# Fitting an antibody to a Spirosoma WYL domain-containing protein

A run of strand residues, some short helical stretches and a loop near the start of the chain make up the surface this antibody was modelled against. It belongs to a WYL domain-containing protein from Spirosoma, and the sequence may represent just one domain.

Target: MQANITRPDEAVFIDQNKFDQLPFAIQLGALQLWGLKFTCYQHENQLRELYHFNEFFARIEYDEKGQPSSVRTHSAIQLIDFLPGELN

The binder was an antibody Fv, with a heavy chain (HC) and a light chain (LC).

Starting design: VH: QVHLVQSGSELKKPGASVKVSCKASGYTSTYYPIKWVRQAPGQGLEWMGWILFGLGIPAYAQGFTGRFVFSLDTSVDTAFLEISSLKTEDTGIYYCATTFRVPPPGGPGPGEEKEVWGRGTLVTVSS VL: QSVLTQPPSASGTPGQSVNISCSGSSSNIGRFKVYWYQQLPGTAPKLLIYRNSNRPSGVPDRFSGSKSDTSASLAISGLRSEDEADYYCATKDVSINSDLFGGGTKLTVL

Predicted starting complex, target first:
């Protein structure tokens, strides 16, 4: 299954659920192309990056070798509950 | 074009409070980080932390978890830094800054990162 | 260490090249991308280099950045009088879980 991902200024929408179904490499590329990176940080010895994408947020998690290993997404409401504990 | 307009200089006595504003304009995104940076007279730059505009989630650097409060008024696209119980060592210029990414024109590869800084607000704390 | 060490000053004559070093540790430069900022006298900082070696639009190609292990370097070729400014490296540090600036380097063009 494939979603149409284009530049942010073209008002193309892919919702969080459809984004979650994309292959990992496509998720990563989309965040690098169109994501707004807010910060990077470490949590429980894991490097993480936080992005805003479309109407949701995405977190890239890195392995011990510094390679991206997964992408996790959050709605705005989910992020309000999640992020304070993540950054402390 | 994204612009950050900061409030004017402040002269305060020790023990008072100050609230510095940072008004954003020209944004196309609902959410963006507002970072705060301090520069004491004749000194270097120091990260204070940031607040996620749109949601009001702050993150404070070590050493700034007490008397420093980041806040927002989204109705006027303005971020605030409040410093309570002012000390003379709080004297300095306080900058707000934001970052965003401009996507590449239709091709593969990472977008360009851009940063916009306010002109800074001088806060002087003197008895 | 939670410190990015830069030389306090550097100098050159017009047309020369200079390098400004930024020495850190595995907790900062060794893990995270490095950014460089220019601060002209009396002005706010301006981003010169992002993610180790990339230049934003409008930054001349005579500015270049590099990183190796736990150190980074800003190179400025073909020095001009308008390059006289303070230069800061920046990155994140895992031990303080925060952004971190170097102490800054005052560049004088003679």
């Amino acid at each position: 299954m494939q979603a149409n991902i284009t530049r942010p200024d073209e008002a193309v929408f892919i919702d969080q659920n459809k984004f979650d179904q994309l292959p990992f490499a496509i998720q990563l590329g989309a965040l690098q192309l169109w994501g707004l990176k807010f910060t990077c940080y470490q949590h429980e010895n894991q490097l993480r990056e936080l992005y805003h994408f479309n109407e949701f947020f995405a977190r890239i998690e890195y392995d011990e070798k510094g390679q991206p290993s997964s992408v996790r997404t959050h709605s705005a409401i989910q992020l309000i509950d999640f992020l304070p504990g993540e950054l402390n | 074009q994204v612009h950050l307009v900061q409030s004017g200089s402040e002269l305060k006595k020790p023990g008072a409070s100050v609230k510095v504003s940072c008004k954003a304009s020209g944004y196309t995104s609902t959410y963006y980080p507002i970072k705060w940076v301090r520069q004491a007279p004749g000194q270097g730059l120091e990260w204070m932390g940031w607040i996620l505009f749109g949601l009001g989630i702050p993150a404070y650097a070590q050493g700034f978890t007490g008397r420093f409060v980041f806040s927002l008024d989204t109705s006027v696209d303005t971020a605030f830094l409040e410093i309570s119980s002012l000390k003379t060592e709080d004297t300095g210029i306080y900058y707000c800054a934001t970052t965003f990414r401009v996507p590449p024109p239709g091709g593969p590869g990472p977008g360009e990162e851009k940063e916009v800084w306010g002109r800074g607000t001088l806060v002087t704390v003197s008895s | 260490q939670s410190v990015l060490t830069q030389p306090p000053s550097a100098s050159g004559t017009p047309g020369q090249s200079v390098n400004i070093s930024c020495s850190g540790s595995s907790s900062n430069i060794g893990r995270f991308k490095v950014y460089w900022y220019q601060q002209l006298p009396g002005t706010a900082p301006k981003l010169l280099i992002y993610r180790n070696s990339n230049r934003p639009s409008g930054v001349p190609d005579r500015f270049s950045g590099s990183k190796s292990d736990t150190s980074a370097s800003l190179a400025i070729s073909g020095l001009r009088s308008e390059d006289e400014a303070d230069y800061y490296c920046a990155t994140k540090d895992v031990s303080i879980n925060s952004d971190l600036f170097g102490g800054g380097t005052k560049l004088t063009v003679l």

Every structure and binding verdict here is a prediction from a computed interface, not a measurement. Positions run sequentially along each chain rather than following an antibody numbering scheme. Each mutant was built on the current lead, initially the starting design, which had no reliable placement on the target.

## Mutant 1: HC Y31L, Y32Q, L55R and G111P

Owing to HC substitutions Y to L at position 31, Y to Q at 32, L to R at 55 and G to P at 111, the predicted complex weakened. The changes spanned all three HC binding loops, but neither design had a dependable pose, so contacts could not explain the loss. The starting design stayed.

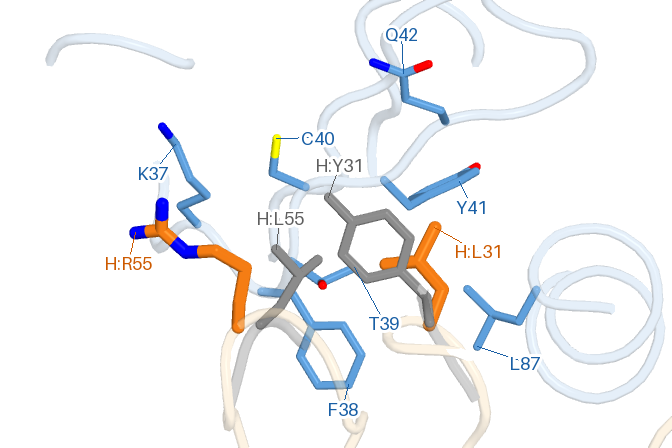
HC Y31L and L55R near target K37 through Q42 and L87, with the old binder laid onto the new pose, old side chains gray, new ones orange and target residues blue. Each close-up shows one of several predicted models, with close polar atoms joined by dashes; the text counts only contacts that most of the models share.

## Mutant 2: HC T99L and LC R31K

Relative to the current lead, T to L at HC position 99 and R to K at LC position 31 gave a roughly equivalent predicted binder. HC L99 rested against target L36, while LC K31 grazed target Q42 and L47. These contacts brought no clear advantage, and neither substitution was kept.

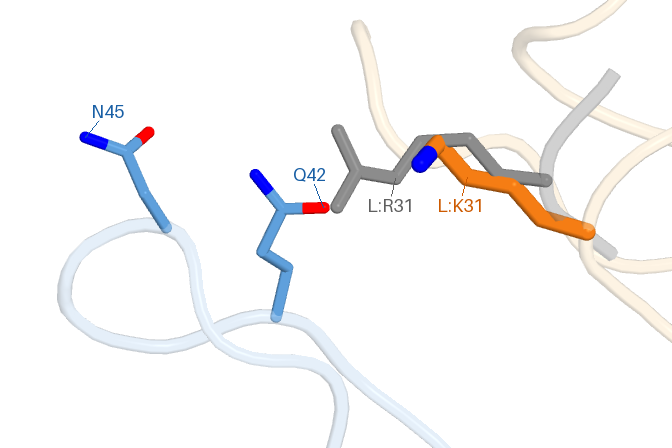
LC R31K beside target Q42 and N45.

## Mutant 3: HC P33F and P104S

P to F at HC position 33, with P to S at 104, appeared detrimental to predicted binding. Removing prolines can loosen loops, but without a trustworthy pose the cause remained unknown. Both substitutions were dropped.

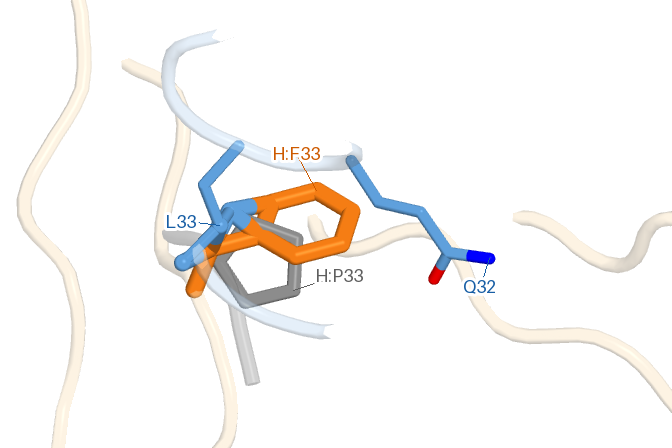
HC P33F near target Q32 and L33, with the old binder overlaid on the new pose.

## Mutant 4: HC T28Y and LC K92D

It seemed that T to Y at HC position 28 and K to D at LC position 92, when placed in the current lead, were highly favorable to predicted binding. A defined pose emerged, with HC Y28 in CDR-H1 lying against target loop residues I5 and R7, and LC D92 in CDR-L3 forming a salt bridge with target K37.

Tyrosine offers a broader surface than threonine, and aspartate complements a positive charge that lysine would repel. Either could have driven the gain. Both were carried forward.

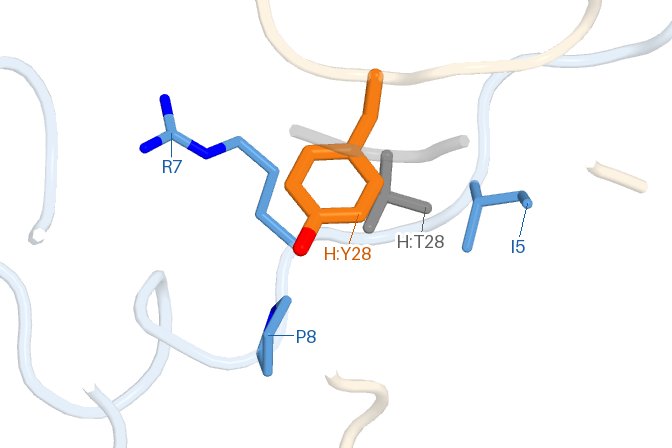
HC T28Y beside target I5, R7 and P8.

## Mutant 5: HC L52N and V102L

Owing to L to N at HC position 52 and V to L at 102, the modelled complex weakened sharply and lost its defined pose. HC L52 in CDR-H2 had leaned on target F38, whereas HC V102 had only brushed target P8. Setting a polar amide against an aromatic ring was the likelier problem, though it was not tested alone. The current lead stood.

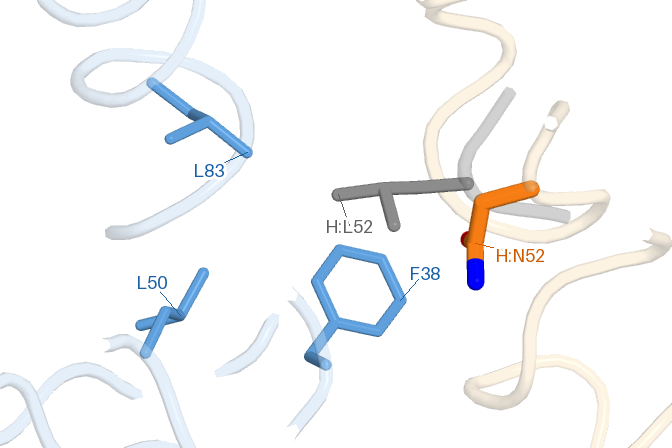
HC L52N with target F38, L50 and L83.

## Mutant 6: HC S29L and G111A

Compared with the current lead, S to L at HC position 29 and G to A at 111 made a poorer predicted binder. HC L29 lost serine's faint contact with target H52. HC A111 kept the backbone hydrogen bond to target L33 and added contact with W34.

Packing also grew around target L36, F38 and Q42, but HC W50 lost its hydrogen bond to target T39. The extra packing apparently did not repay the costs, and the pair was discarded.

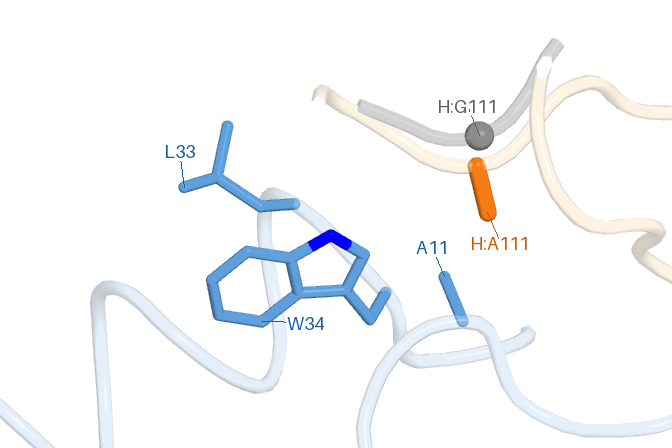
HC G111A beside target A11, L33 and W34.

## Mutant 7: HC S29V and L52N

S to V at HC position 29, with L to N at 52, appeared severely detrimental to predicted binding and was not kept. These positions had met target H52 and F38 respectively, but the binder could no longer be placed reliably. HC N52 had now accompanied a large loss with two different partners, strengthening the inference that target F38 favors a hydrophobic neighbor here.

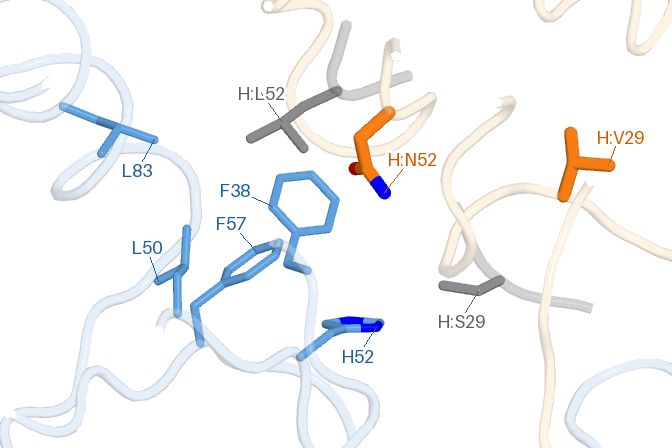
HC L52N and S29V among target F38, L50, H52, F57 and L83.

## Mutant 8: HC I57L and P103D

In the current lead, I to L at HC position 57 and P to D at 103 seemed unfavorable to predicted binding. HC L57 still met target L83 and P84, but HC D103 traded proline's contact with target P8 for packing and a backbone hydrogen bond at N4.

The pose shifted. HC R101 gained contacts with target W34 while losing hydrogen bonds to Q32 and L33, and HC Y28 left target R7. Losing proline may have reshaped CDR-H3. Neither change was retained.

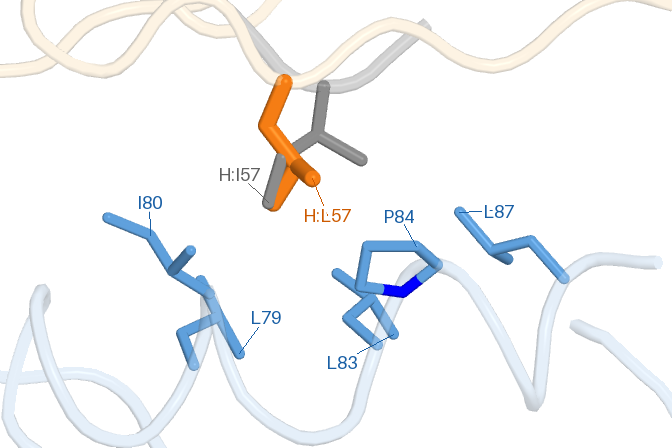
HC I57L with target L79, I80, L83, P84 and L87.

## Mutant 9: HC G26D, L55Y, T99S and R101G

With HC substitutions G to D at position 26, L to Y at 55, T to S at 99 and R to G at 101, the predicted complex weakened greatly, and its pose became uncertain.

HC G26 and T99 had made only glancing contacts. HC L55, however, had nestled against target F57, A76 and I80, while HC R101 had touched target P8 and L36 and hydrogen bonded to the backbone of Q32, L33 and G35. Glycine cannot replace that side chain, and tyrosine may have crowded its site. The set was dropped.

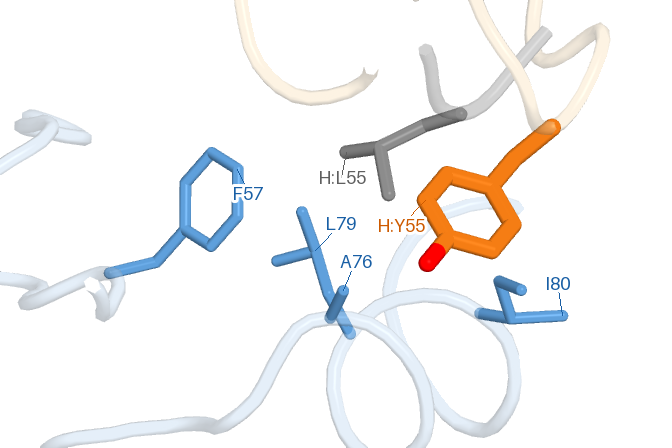
HC L55Y beside target F57, A76, L79 and I80.

## Mutant 10: HC Y28D and P110D

Relative to the current lead, Y to D at HC position 28 and P to D at 110 produced a poorer predicted binder. HC Y28 had covered target I5 and R7, and HC P110 had met target L33, but neither aspartate held a lasting contact. Hydrogen bonds to target Q32 and W34 also disappeared. Short, charged side chains probably made poor replacements for rings, even near target R7. The current lead remained.

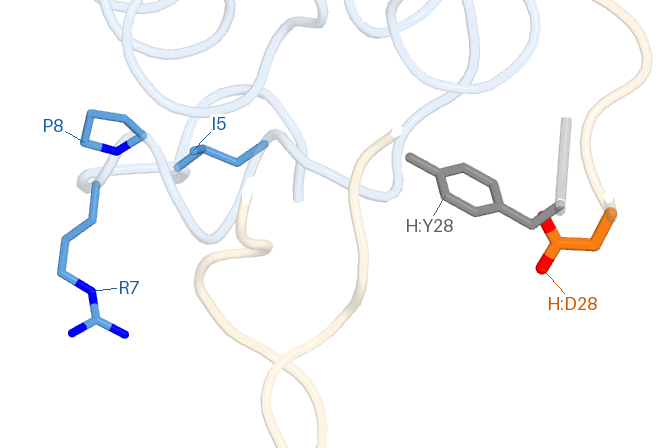
HC Y28D near target I5, R7 and P8.

## Mutant 11: HC R101Q and G111P

R to Q at HC position 101, with G to P at 111, appeared beneficial to predicted binding. HC Q101 preserved packing against target P8 and L36, and its hydrogen bonds went to the backbone of W34 and G35 rather than Q32, L33 and G35. HC P111 gave up glycine's backbone bond to target L33 and settled against P8 and W34.

HC P110 also reached target W34, although HC Y31, P103 and G109 lost contacts. Proline rings suit a tryptophan face and may have steadied CDR-H3, but the credit could not be divided. HC P111 had also featured in mutant 1, so its value may depend on context. This mutant became the current lead.

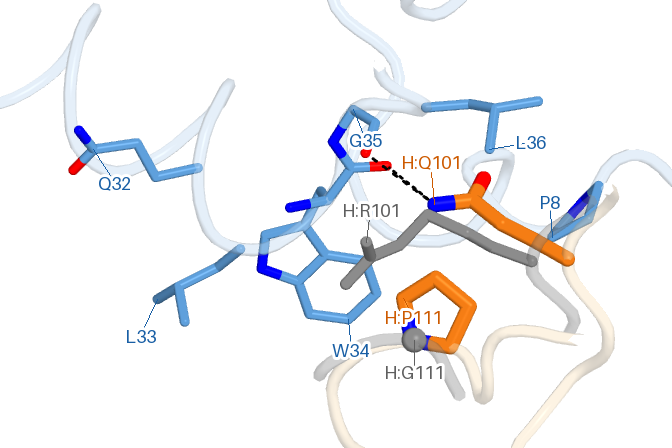
HC R101Q and G111P with target P8 and Q32 through L36.

## Mutant 12: HC Y27G and Y28W

It seemed that Y to G at HC position 27 and Y to W at 28 were strongly unfavorable to predicted binding. HC Y27 had skimmed target I5 and L36, and HC Y28 had been resting on target I5 and P8. Neither replacement stayed in contact, and HC Y31 lost target F38. Tryptophan may have been too large, or glycine may have removed support for CDR-H1. Both were rejected.

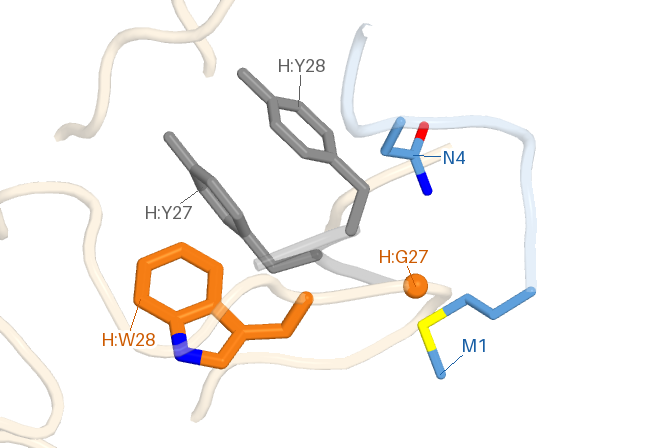
HC Y28W and Y27G near target M1 and N4, with the old binder overlaid on the new pose.

## Mutant 13: HC Y28R, Y31G and Y32G, with LC N97Q

Owing to HC substitutions Y to R at position 28 and Y to G at 31 and 32, plus N to Q at LC position 97, the modelled complex weakened. HC R28 let go of target I5 and P8. HC G31 merely brushed target F38, where tyrosine had covered F38, F57 and A76, and HC position 32 remained marginal.

In the shifted pose, LC Q97 exchanged packing against target Y41 for a hydrogen bond to the L87 backbone. That probably could not offset the lost aromatic surface, and the current lead stayed.

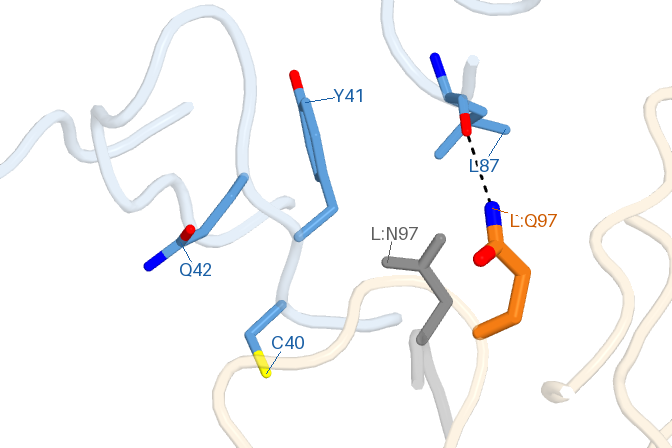
LC N97Q with target C40, Y41, Q42 and L87.

## Mutant 14: HC F100L and LC D92E

Against the current lead, F to L at HC position 100 and D to E at LC position 92 yielded a comparable predicted binder. HC position 100 still only grazed target L36. LC E92 kept the salt bridge to target K37 but lost C40, and contacts elsewhere with target I5, T39 and L47 slipped away. Charge perhaps mattered more than side-chain length. Neither substitution was adopted.

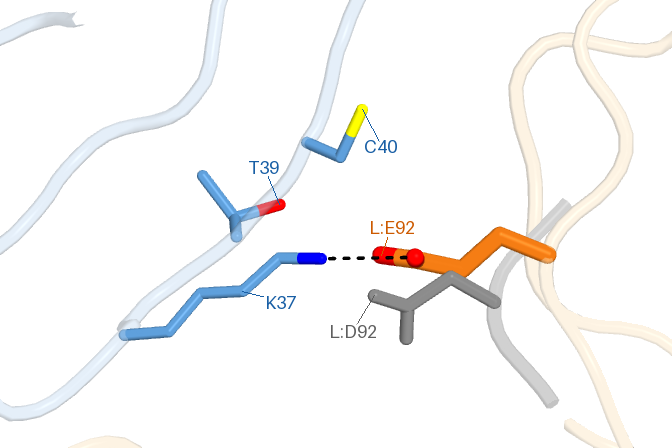
LC D92E beside target K37, T39 and C40.

## Mutant 15: HC I57V and G109S

I to V at HC position 57, with G to S at 109, appeared harmful to predicted binding. HC V57 retained target L83 and P84 but no longer reached I80. HC S109 gained a backbone hydrogen bond with target W34, while HC Q101 lost target P8. Valine may have been too short to cover the helical patch, and the pair was set aside.

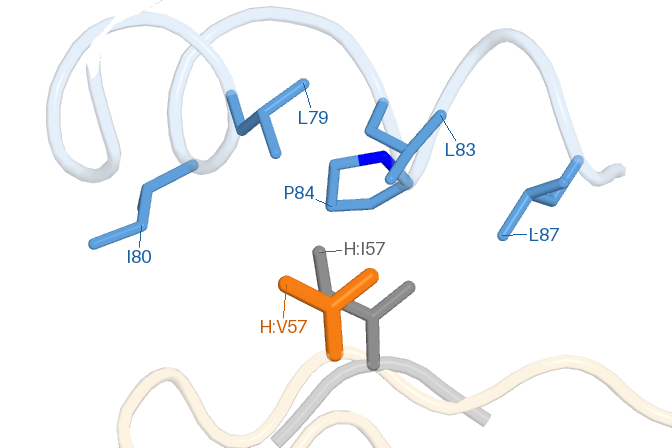
HC I57V with target L79, I80, L83, P84 and L87.

## Mutant 16: HC P33L and L55T, with LC V94P and N97L

Placed in the current lead, HC substitutions P to L at position 33 and L to T at 55, with LC substitutions V to P at position 94 and N to L at 97, seemed favorable to predicted binding. HC L33 maintained contact with target F38, which HC Y31 lost. The smaller HC T55 kept target I80 but released F57 and A76.

LC P94 met target C40 and Y41 instead of L47, while LC L97 left target Y41 without finding a stable partner. HC I57 gained target L79, and HC E113 gained target L36. The benefit may have come from this broad repacking, and all four substitutions were kept.

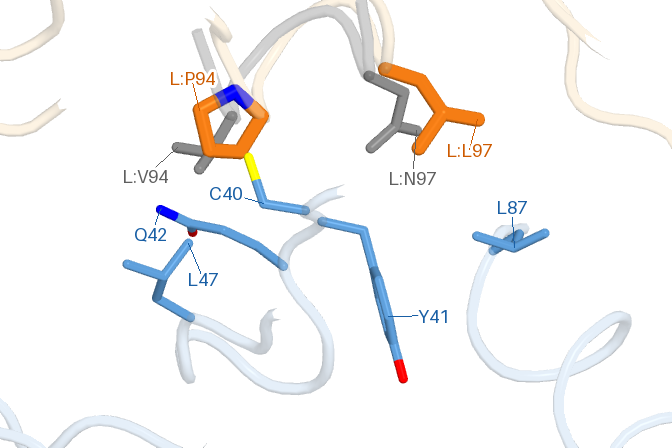
LC V94P and N97L with target C40, Y41, Q42, L47 and L87.

## The resulting antibody

Mutant 16 was the best design overall, combining the substitutions of mutants 4, 11 and 16. Its interface was confidently modelled, and its predicted binding was far better than the starting design's.

Final design: VH: QVHLVQSGSELKKPGASVKVSCKASGYYSTYYLIKWVRQAPGQGLEWMGWILFGTGIPAYAQGFTGRFVFSLDTSVDTAFLEISSLKTEDTGIYYCATTFQVPPPGGPGPPEEKEVWGRGTLVTVSS VL: QSVLTQPPSASGTPGQSVNISCSGSSSNIGRFKVYWYQQLPGTAPKLLIYRNSNRPSGVPDRFSGSKSDTSASLAISGLRSEDEADYYCATDDPSILSDLFGGGTKLTVL

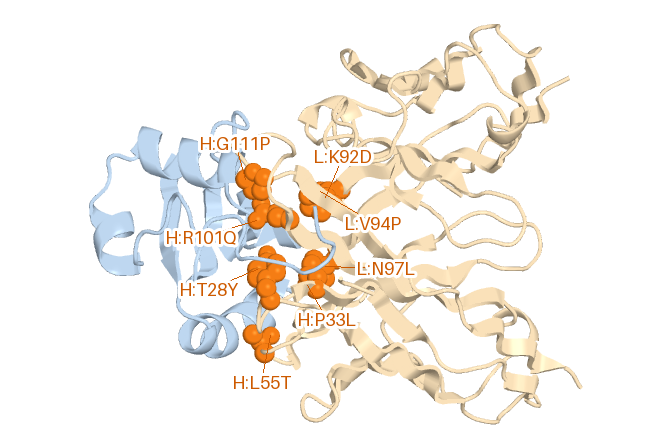
The whole final complex, with the target pale blue, the binder pale orange and side chains that differ from the start as orange spheres.

## What this target wants from a binder

The predictions favored broad hydrophobic coverage: tyrosine at HC 28 against target I5 and P8, tyrosine at HC 31 against target F57 and A76, and leucines at HC 33 and 52 around target F38. HC I57 spanned target L79, I80, L83 and P84, while HC P110 and P111 met target W34. HC W50, LC F32 and LC P94 extended the coverage along target T39 through Y41.

The favored polar residues had specific partners. An acid at LC 92, either aspartate or glutamate, paired with target K37, and glutamine at HC 101 bonded to the target backbone at W34 and G35.

Because substitutions always came in groups, the warnings remain inferences. The predictions argued most consistently against asparagine at HC 52. They also disfavored designs that stripped the CDR-H1 tyrosines, replaced HC I57, reduced HC 101 to glycine or put aspartate where a ring had met a nonpolar part of the target.